# Reshaping a minibinder around a tryptophan

A lone tryptophan sat in our binding site, on a helix flanked by a hydrophobic groove and the edge of a strand. It belonged to an alpha-D-phosphohexomutase alpha/beta/alpha domain-containing protein from the Terrabacteria group.

Here was the target: MLRGDILDKAFYELQNGSDIRGIALEGVQGQRVNLTGERVKAISKAFAVWLSKRAGKDITDLRISIGMDSRLSSPSIKKKASEGLIDSGCNVYDFAMASTPAMFMSTVTDGYKYDGAVMITASHLPYNRNGMKIFFS

And here was our starting 72-residue binder: MESFPEKFKKLSSKEKHSIFHSYAAGKVPKDSKAFKYVEKQVNNSEEYRVNIKQLLRVAIALINGTLDRDEI

Predicted complex (target, then binder):
Amino acid sequence: MLRGDILDKAFYELQNGSDIRGIALEGVQGQRVNLTGERVKAISKAFAVWLSKRAGKDITDLRISIGMDSRLSSPSIKKKASEGLIDSGCNVYDFAMASTPAMFMSTVTDGYKYDGAVMITASHLPYNRNGMKIFFS
Amino acid sequence: MESFPEKFKKLSSKEKHSIFHSYAAGKVPKDSKAFKYVEKQVNNSEEYRVNIKQLLRVAIALINGTLDRDEI
Repeated sequence: MLRGDILDKAFYELQNGSDIRGIALEGVQGQRVNLTGERVKAISKAFAVWLSKRAGKDITDLRISIGMDSRLSSPSIKKKASEGLIDSGCNVYDFAMASTPAMFMSTVTDGYKYDGAVMITASHLPYNRNGMKIFFS
Repeated sequence: MESFPEKFKKLSSKEKHSIFHSYAAGKVPKDSKAFKYVEKQVNNSEEYRVNIKQLLRVAIALINGTLDRDEI
């Protein structure tokens, strides 16, 4: 019960409305990194499994775009998210630096029509934070 | 004749991506048909967002080895 409760609480701390958001860089007093690479990878694997069920497609047929903003922590988080999706068998399309609107529109625009999209960003939050915005078609 | 949504569909994927990037940078004139179309699509994006609480529940189940794929 103890370890399971601690892990559950740590994951649910990452929920911020429709987004994943957390602390991604050390260096601010009283704030510990909780958006770890391991949690990012687990969330990305969960998305692959969830999306396969919702789309009625084998995971190996899923096409998922991923992009990021210019924050210091964004490249490492995008790498871990990509690893989670790739390890699950998804087809991952890296848009490198992209805007949130572009990532959303990649799931609904003819010629793109990815099954899902992941955007690594924290919008206007302090520099040590980051997050994941996750769209599906 | 040809509406902006129809013109947009004919653009390459790179061109479509660039329009949304320019919108986010504030470089699309607000009185243009392109701005109004892009803004409408962006404003509708919330219905395409994954349910984060459900996603986190799946992530925890994956880590714990307790995921029932029939219950996703």

The binder laid its fourth helix against target F11, I43, A46 and that tryptophan, W50. The preceding loop paired with the target's strand at I134 and F136, while the second helix reached target P101, A102 and M105. All structures and outcomes here were predicted by computation, and none was verified by measurement.

## 1. A59S

We began in the fourth helix, where binder A59 rested against target F11 and I43. Under A59S, predicted affinity probably moved downward, so alanine stayed. Serine kept both contacts and added target A42, but its hydroxyl may have been poorly suited to such oily surroundings.

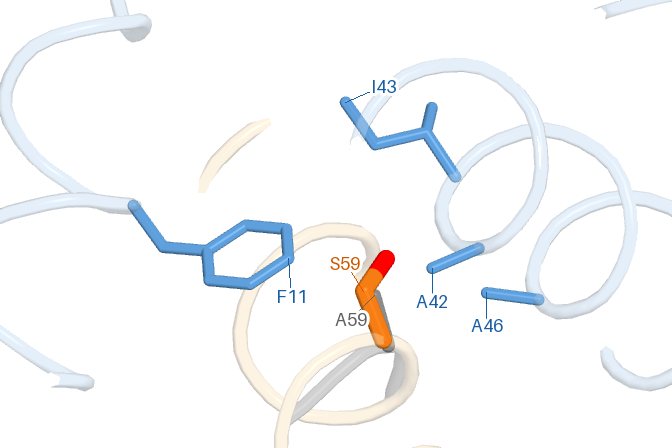
A59S beside target F11, A42 and I43, with the old side chain gray, the new orange and the target blue. In every panel, a dashed line is a polar contact in that particular model; some don't hold up in repeat predictions, and the text doesn't count them.

## 2. K14R/V50L/A59R/I63F

Binder K14 had no stable partner, V50 touched target W50 and I134, and binder A59 and I63 shared target F11. Taken together, these mutations appeared to strongly disfavor modelled binding, and were dropped. The mutant could not be placed reliably. Crowding by the long, charged arginine at 59 was one possible cause.

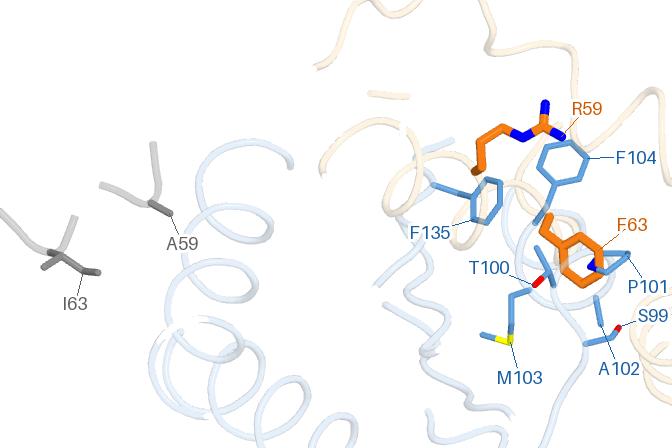
A59R and I63F laid onto the earlier design's pose, with target S99 to F104 and F135.

## 3. I72L

The binder's last residue, I72, leaned on target W50 and K53. Once I72L was considered, binding was expected to stay level, and isoleucine remained. Leucine traded target W50 for V49, plausibly an even hydrophobic exchange.

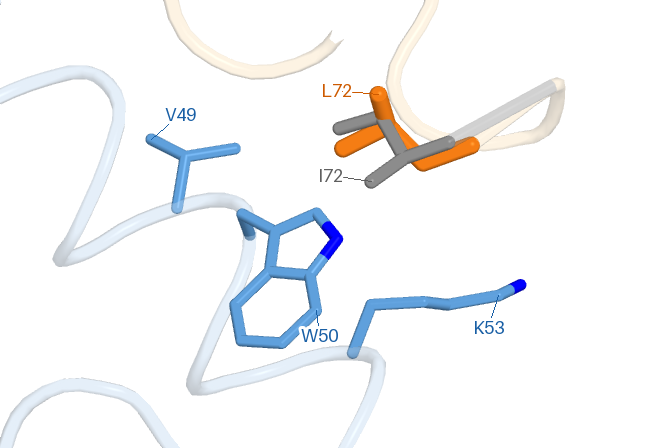
I72L beside target V49, W50 and K53.

## 4. Y48R

Binder Y48, in the pairing loop, touched target F104 and V108 and shared a backbone hydrogen bond with F136. Under Y48R, computed affinity hardly moved, so we kept the starting design. Arginine exchanged side-chain contact with target F104 for F136 and S137, and the surviving backbone bond may have cushioned the change.

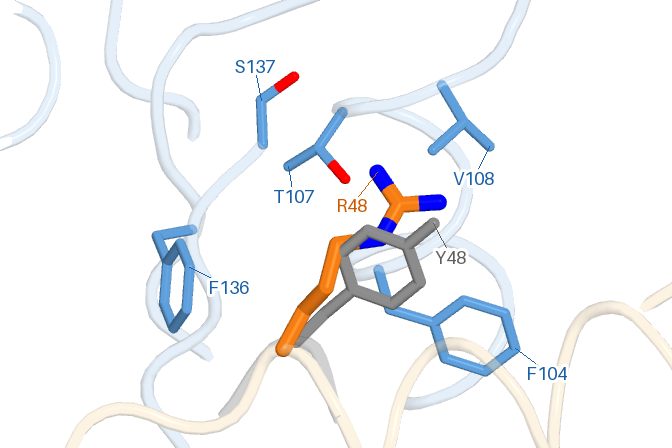
Y48R among target F104, V108, F136 and S137.

## 5. A24S/E46L/R49H/R57V

Binder E46 hydrogen-bonded to target S18, and binder R49 formed a salt bridge with target D19. Binder A24 lacked a steady partner, while R57 grazed target Y12. As a group, the mutations appeared to disfavor predicted binding heavily, and were discarded. No dependable arrangement emerged. Replacing two polar partners might have contributed, but no mutation could be singled out.

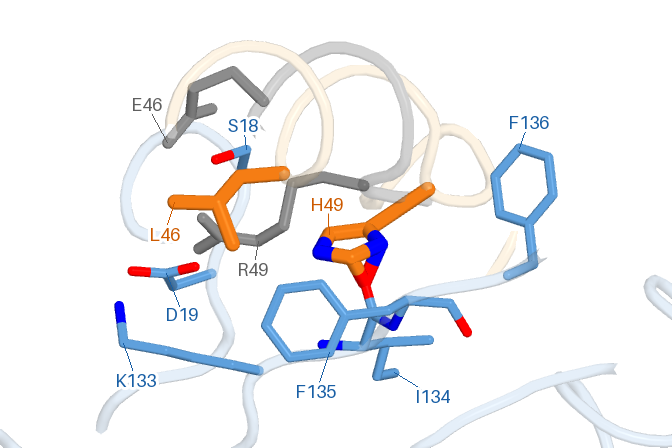
R49H and E46L near target S18, D19 and K133.

## 6. Y23I

In the second helix, binder Y23 lay against target P101. With Y23I in place, binding was expected to match the best design so far, which stood. Isoleucine touched target P101 and A102, suggesting that an aromatic ring was optional here.

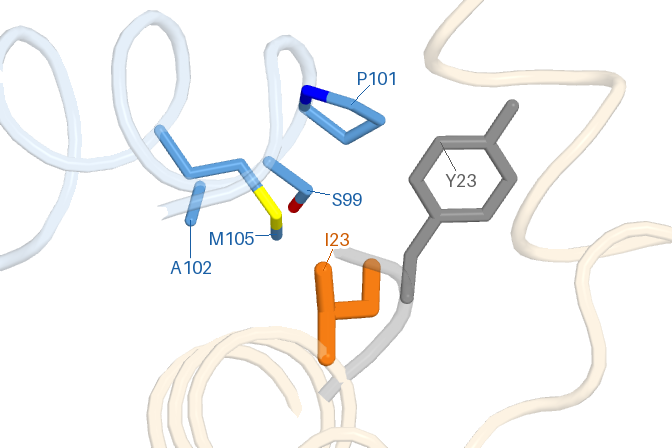
Y23I near target P101 and A102, with the old binder laid onto the new pose.

## 7. I63E

Binder I63, late in the fourth helix, met target F11 and A42. Under I63E, predicted affinity moved upward, and we carried it forward. Glutamate kept both contacts, while binder I60 gained target L7 and binder F20 gained target T109. Perhaps its carbon stem supplied the packing while its charge faced water.

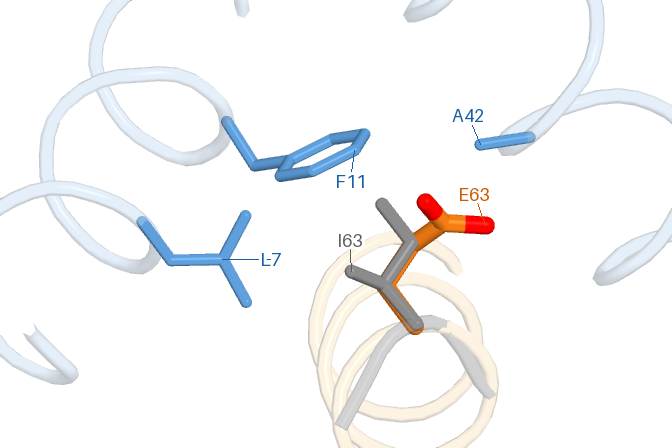
I63E beside target L7, F11 and A42.

## 8. L55E

In the same helix, binder L55 nestled among target I43, A46 and F47. Taken on its own, L55E appeared to greatly disfavor modelled binding, so leucine stayed. The binder had no trustworthy placement, probably because burying a carboxylate among nonpolar groups strips away its water without compensation.

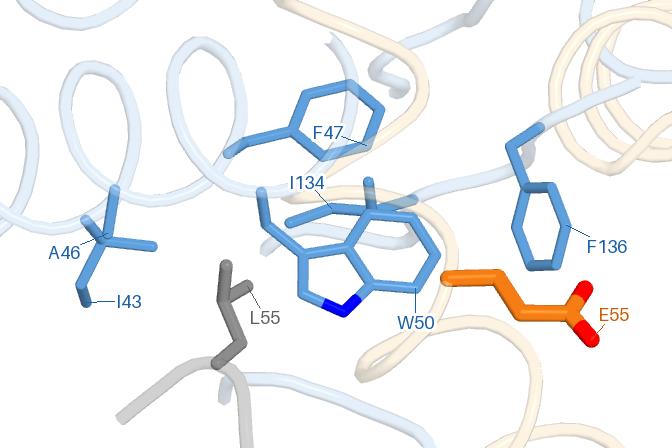
L55E laid onto the earlier design's pose, among target I43, A46, F47 and W50.

## 9. S13A/S45A/Y48R/R69Y

Binder S13, in the second helix, hydrogen-bonded to target D110. In the binder's loops, S45 had no regular partner, Y48 touched target F104 and V108, and R69 touched target V49. Once this mutant was considered, binding was expected to increase greatly, and it became the best design so far.

Binder A13 now met target G111 and Y112, and binder A45 met target F104 and M105. Binder R48 hydrogen-bonded to the backbone of target S137, and binder Y69's backbone to target K53. Small nonpolar residues may have allowed a closer fit, although this mutant alone could not apportion credit.

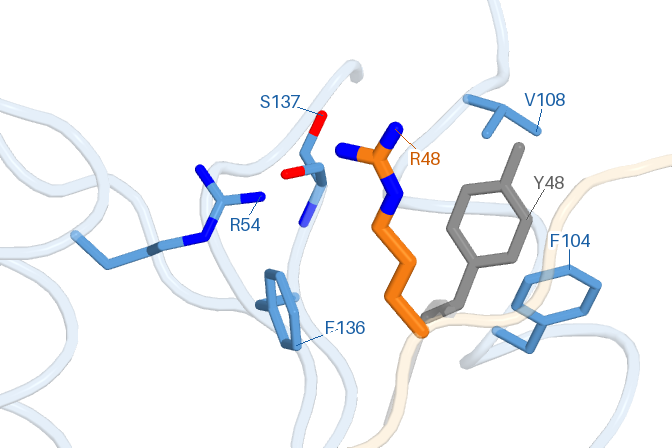
Y48R with target R54, F104, F136 and S137.

## 10. E47K

Binder loop residue E47 lay against target F104 and F135. Under E47K, computed affinity stayed about level, and glutamate remained. Lysine found no lasting partner, but binder V42 and E46 picked up target F104, possibly compensating.

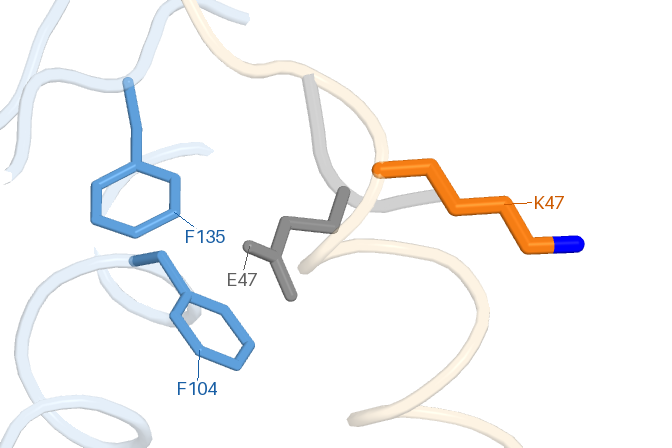
E47K beside target F104 and F135.

## 11. V42A/E46K/L62E/D70H

Binder V42, in the third helix, touched target M105, and binder L62 touched target K45 and A46. Binder E46 and D70 only brushed target F104 and K53, respectively. Taken together, the mutations appeared to sharply disfavor predicted binding, and were left behind. Binder K46 met target F104, but binder A42 barely reached the target, and E62 and H70 lost touch. Weaker hydrophobic packing was a plausible, unisolated cause.

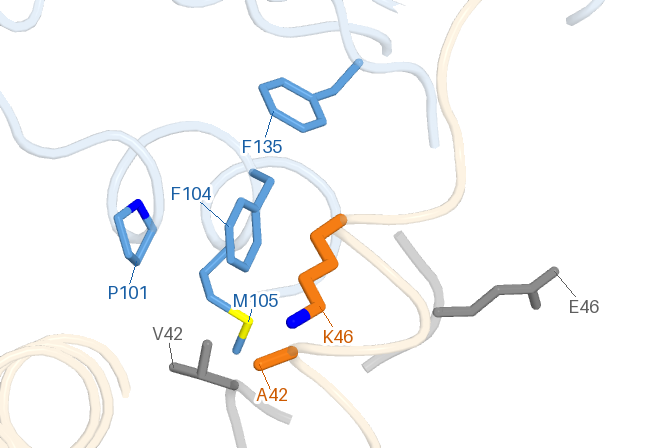
V42A and E46K near target P101, F104 and M105.

## 12. R48Y

Binder R48 held target F136 and S137, despite sitting near the like charge of target R54. Once tyrosine was restored, binding was expected to decrease steeply, so arginine stayed. Tyrosine regained target F104 and V108 but lost the S137 hydrogen bond, and binder V42 and A45 left target M105. Since this exchange had been neutral in mutant 4, its effect apparently depended on the surrounding design. Perhaps the ring now competed with binder A45 for space.

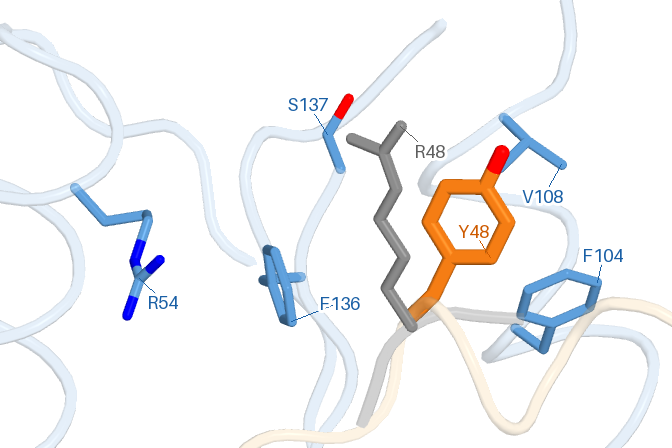
R48Y among target F104, V108, F136 and S137.

## 13. R49G

Binder R49 bridged to target D19 and touched F135, close to the target's positive K133. Under R49G, predicted affinity did not appreciably move, and arginine was retained. Glycine merely skimmed target I134 and F136, while binder V50 gained target F47 and F136. The salt bridge's benefit may have been offset by the neighboring repulsion.

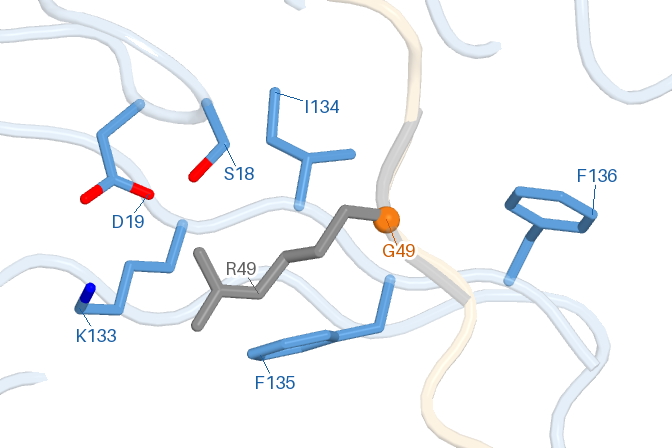
R49G near target D19, K133 and F135.

## 14. H17R/R48Y/L62I/E63K

Binder H17, in the second helix, touched target F95, A102 and Y112, and binder R48 held target F136 and S137. Binder L62 met target K45 and A46, and binder E63 met target A42. Collectively, the mutations appeared to disfavor computed binding severely, and none was kept.

Binder R17 shifted to target V108 and a salt bridge with D110, while binder Y48 lacked the hydrogen bond to target S137. Binder I62 kept its partners, and K63 touched target F11. R48Y alone had been very costly, so the others' effects remained unclear.

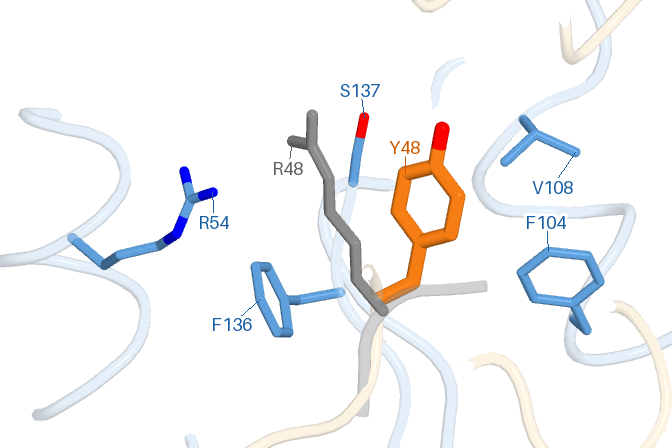
R48Y with target R54, F104, V108 and S137.

## 15. A24G

Binder A24, in the second helix, now pressed on target P101. Once A24G was considered, binding was expected to increase, and we adopted it. Glycine only grazed target S99 and P101, but the backbones of binder F20 and H21 gained hydrogen bonds to target S99. Removing the methyl group likely let the helix settle closer.

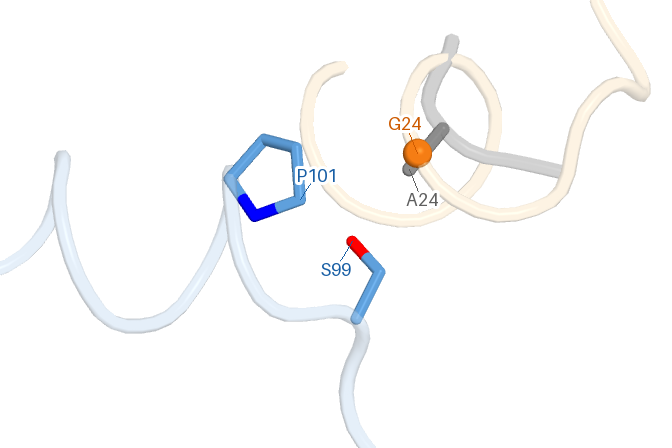
A24G beside target S99 and P101.

## 16. R48K

Binder R48 still lay against target F136 and S137, hydrogen-bonding to both backbones. Under R48K, predicted affinity was essentially unchanged, and arginine remained. Lysine kept the packing and the bond to target F136 but lost that to S137, suggesting that a slender, positive side chain mattered more than that bond.

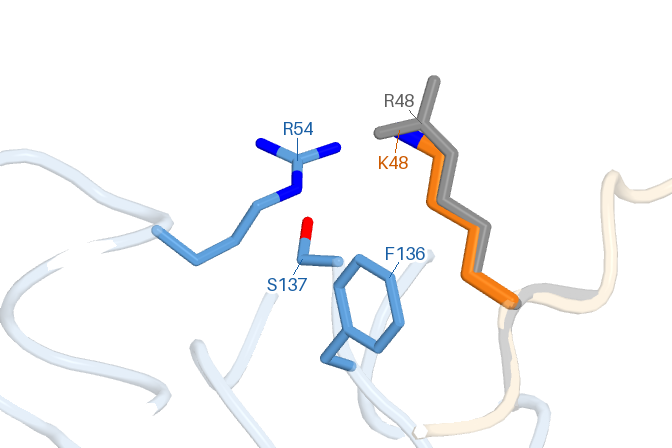
R48K beside target R54, F136 and S137.

## What the predictions favored

The overall best design carried S13A/A24G/S45A/Y48R/I63E/R69Y and was predicted to bind far better than the start, with a confidently modelled interface.

Its sequence was: MESFPEKFKKLSAKEKHSIFHSYGAGKVPKDSKAFKYVEKQVNNAEERRVNIKQLLRVAIALENGTLDYDEI

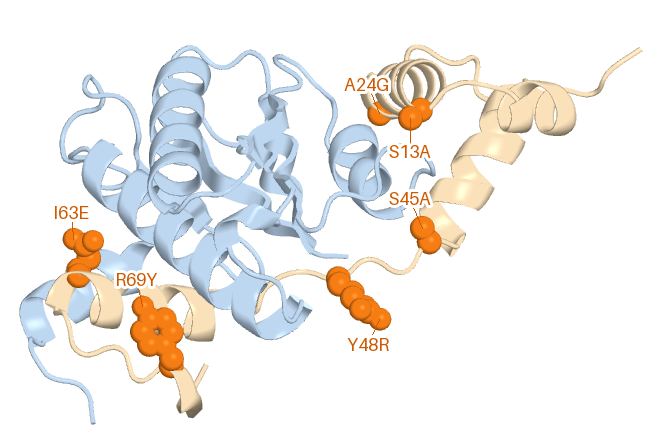
The final complex, with the target pale blue, the binder pale orange and side chains differing from the start as orange spheres.

So what did this target want? The predictions favored a hydrophobic helix face, with binder I52, L55, L56, A59, I60 and L62 covering the groove around target F11, I43 and A46. They strongly disfavored a buried acid at binder position 55 and probably a hydroxyl at 59, yet welcomed glutamate at 63, toward the helix end.

Along the target's strand, they favored backbone pairing through binder positions 48 and 50, with valine at 50 against target W50. In the improved design, binder position 48 suited arginine or lysine, and tyrosine was the residue to avoid. The salt bridge from binder R49 appeared dispensable.

Finally, around target S99 to M105, the predictions favored a close fit, with binder F20 and V42 supplying hydrophobic contact and glycine at 24 leaving room. Alanines at binder positions 13 and 45 belonged to the favored design, though neither was tested alone.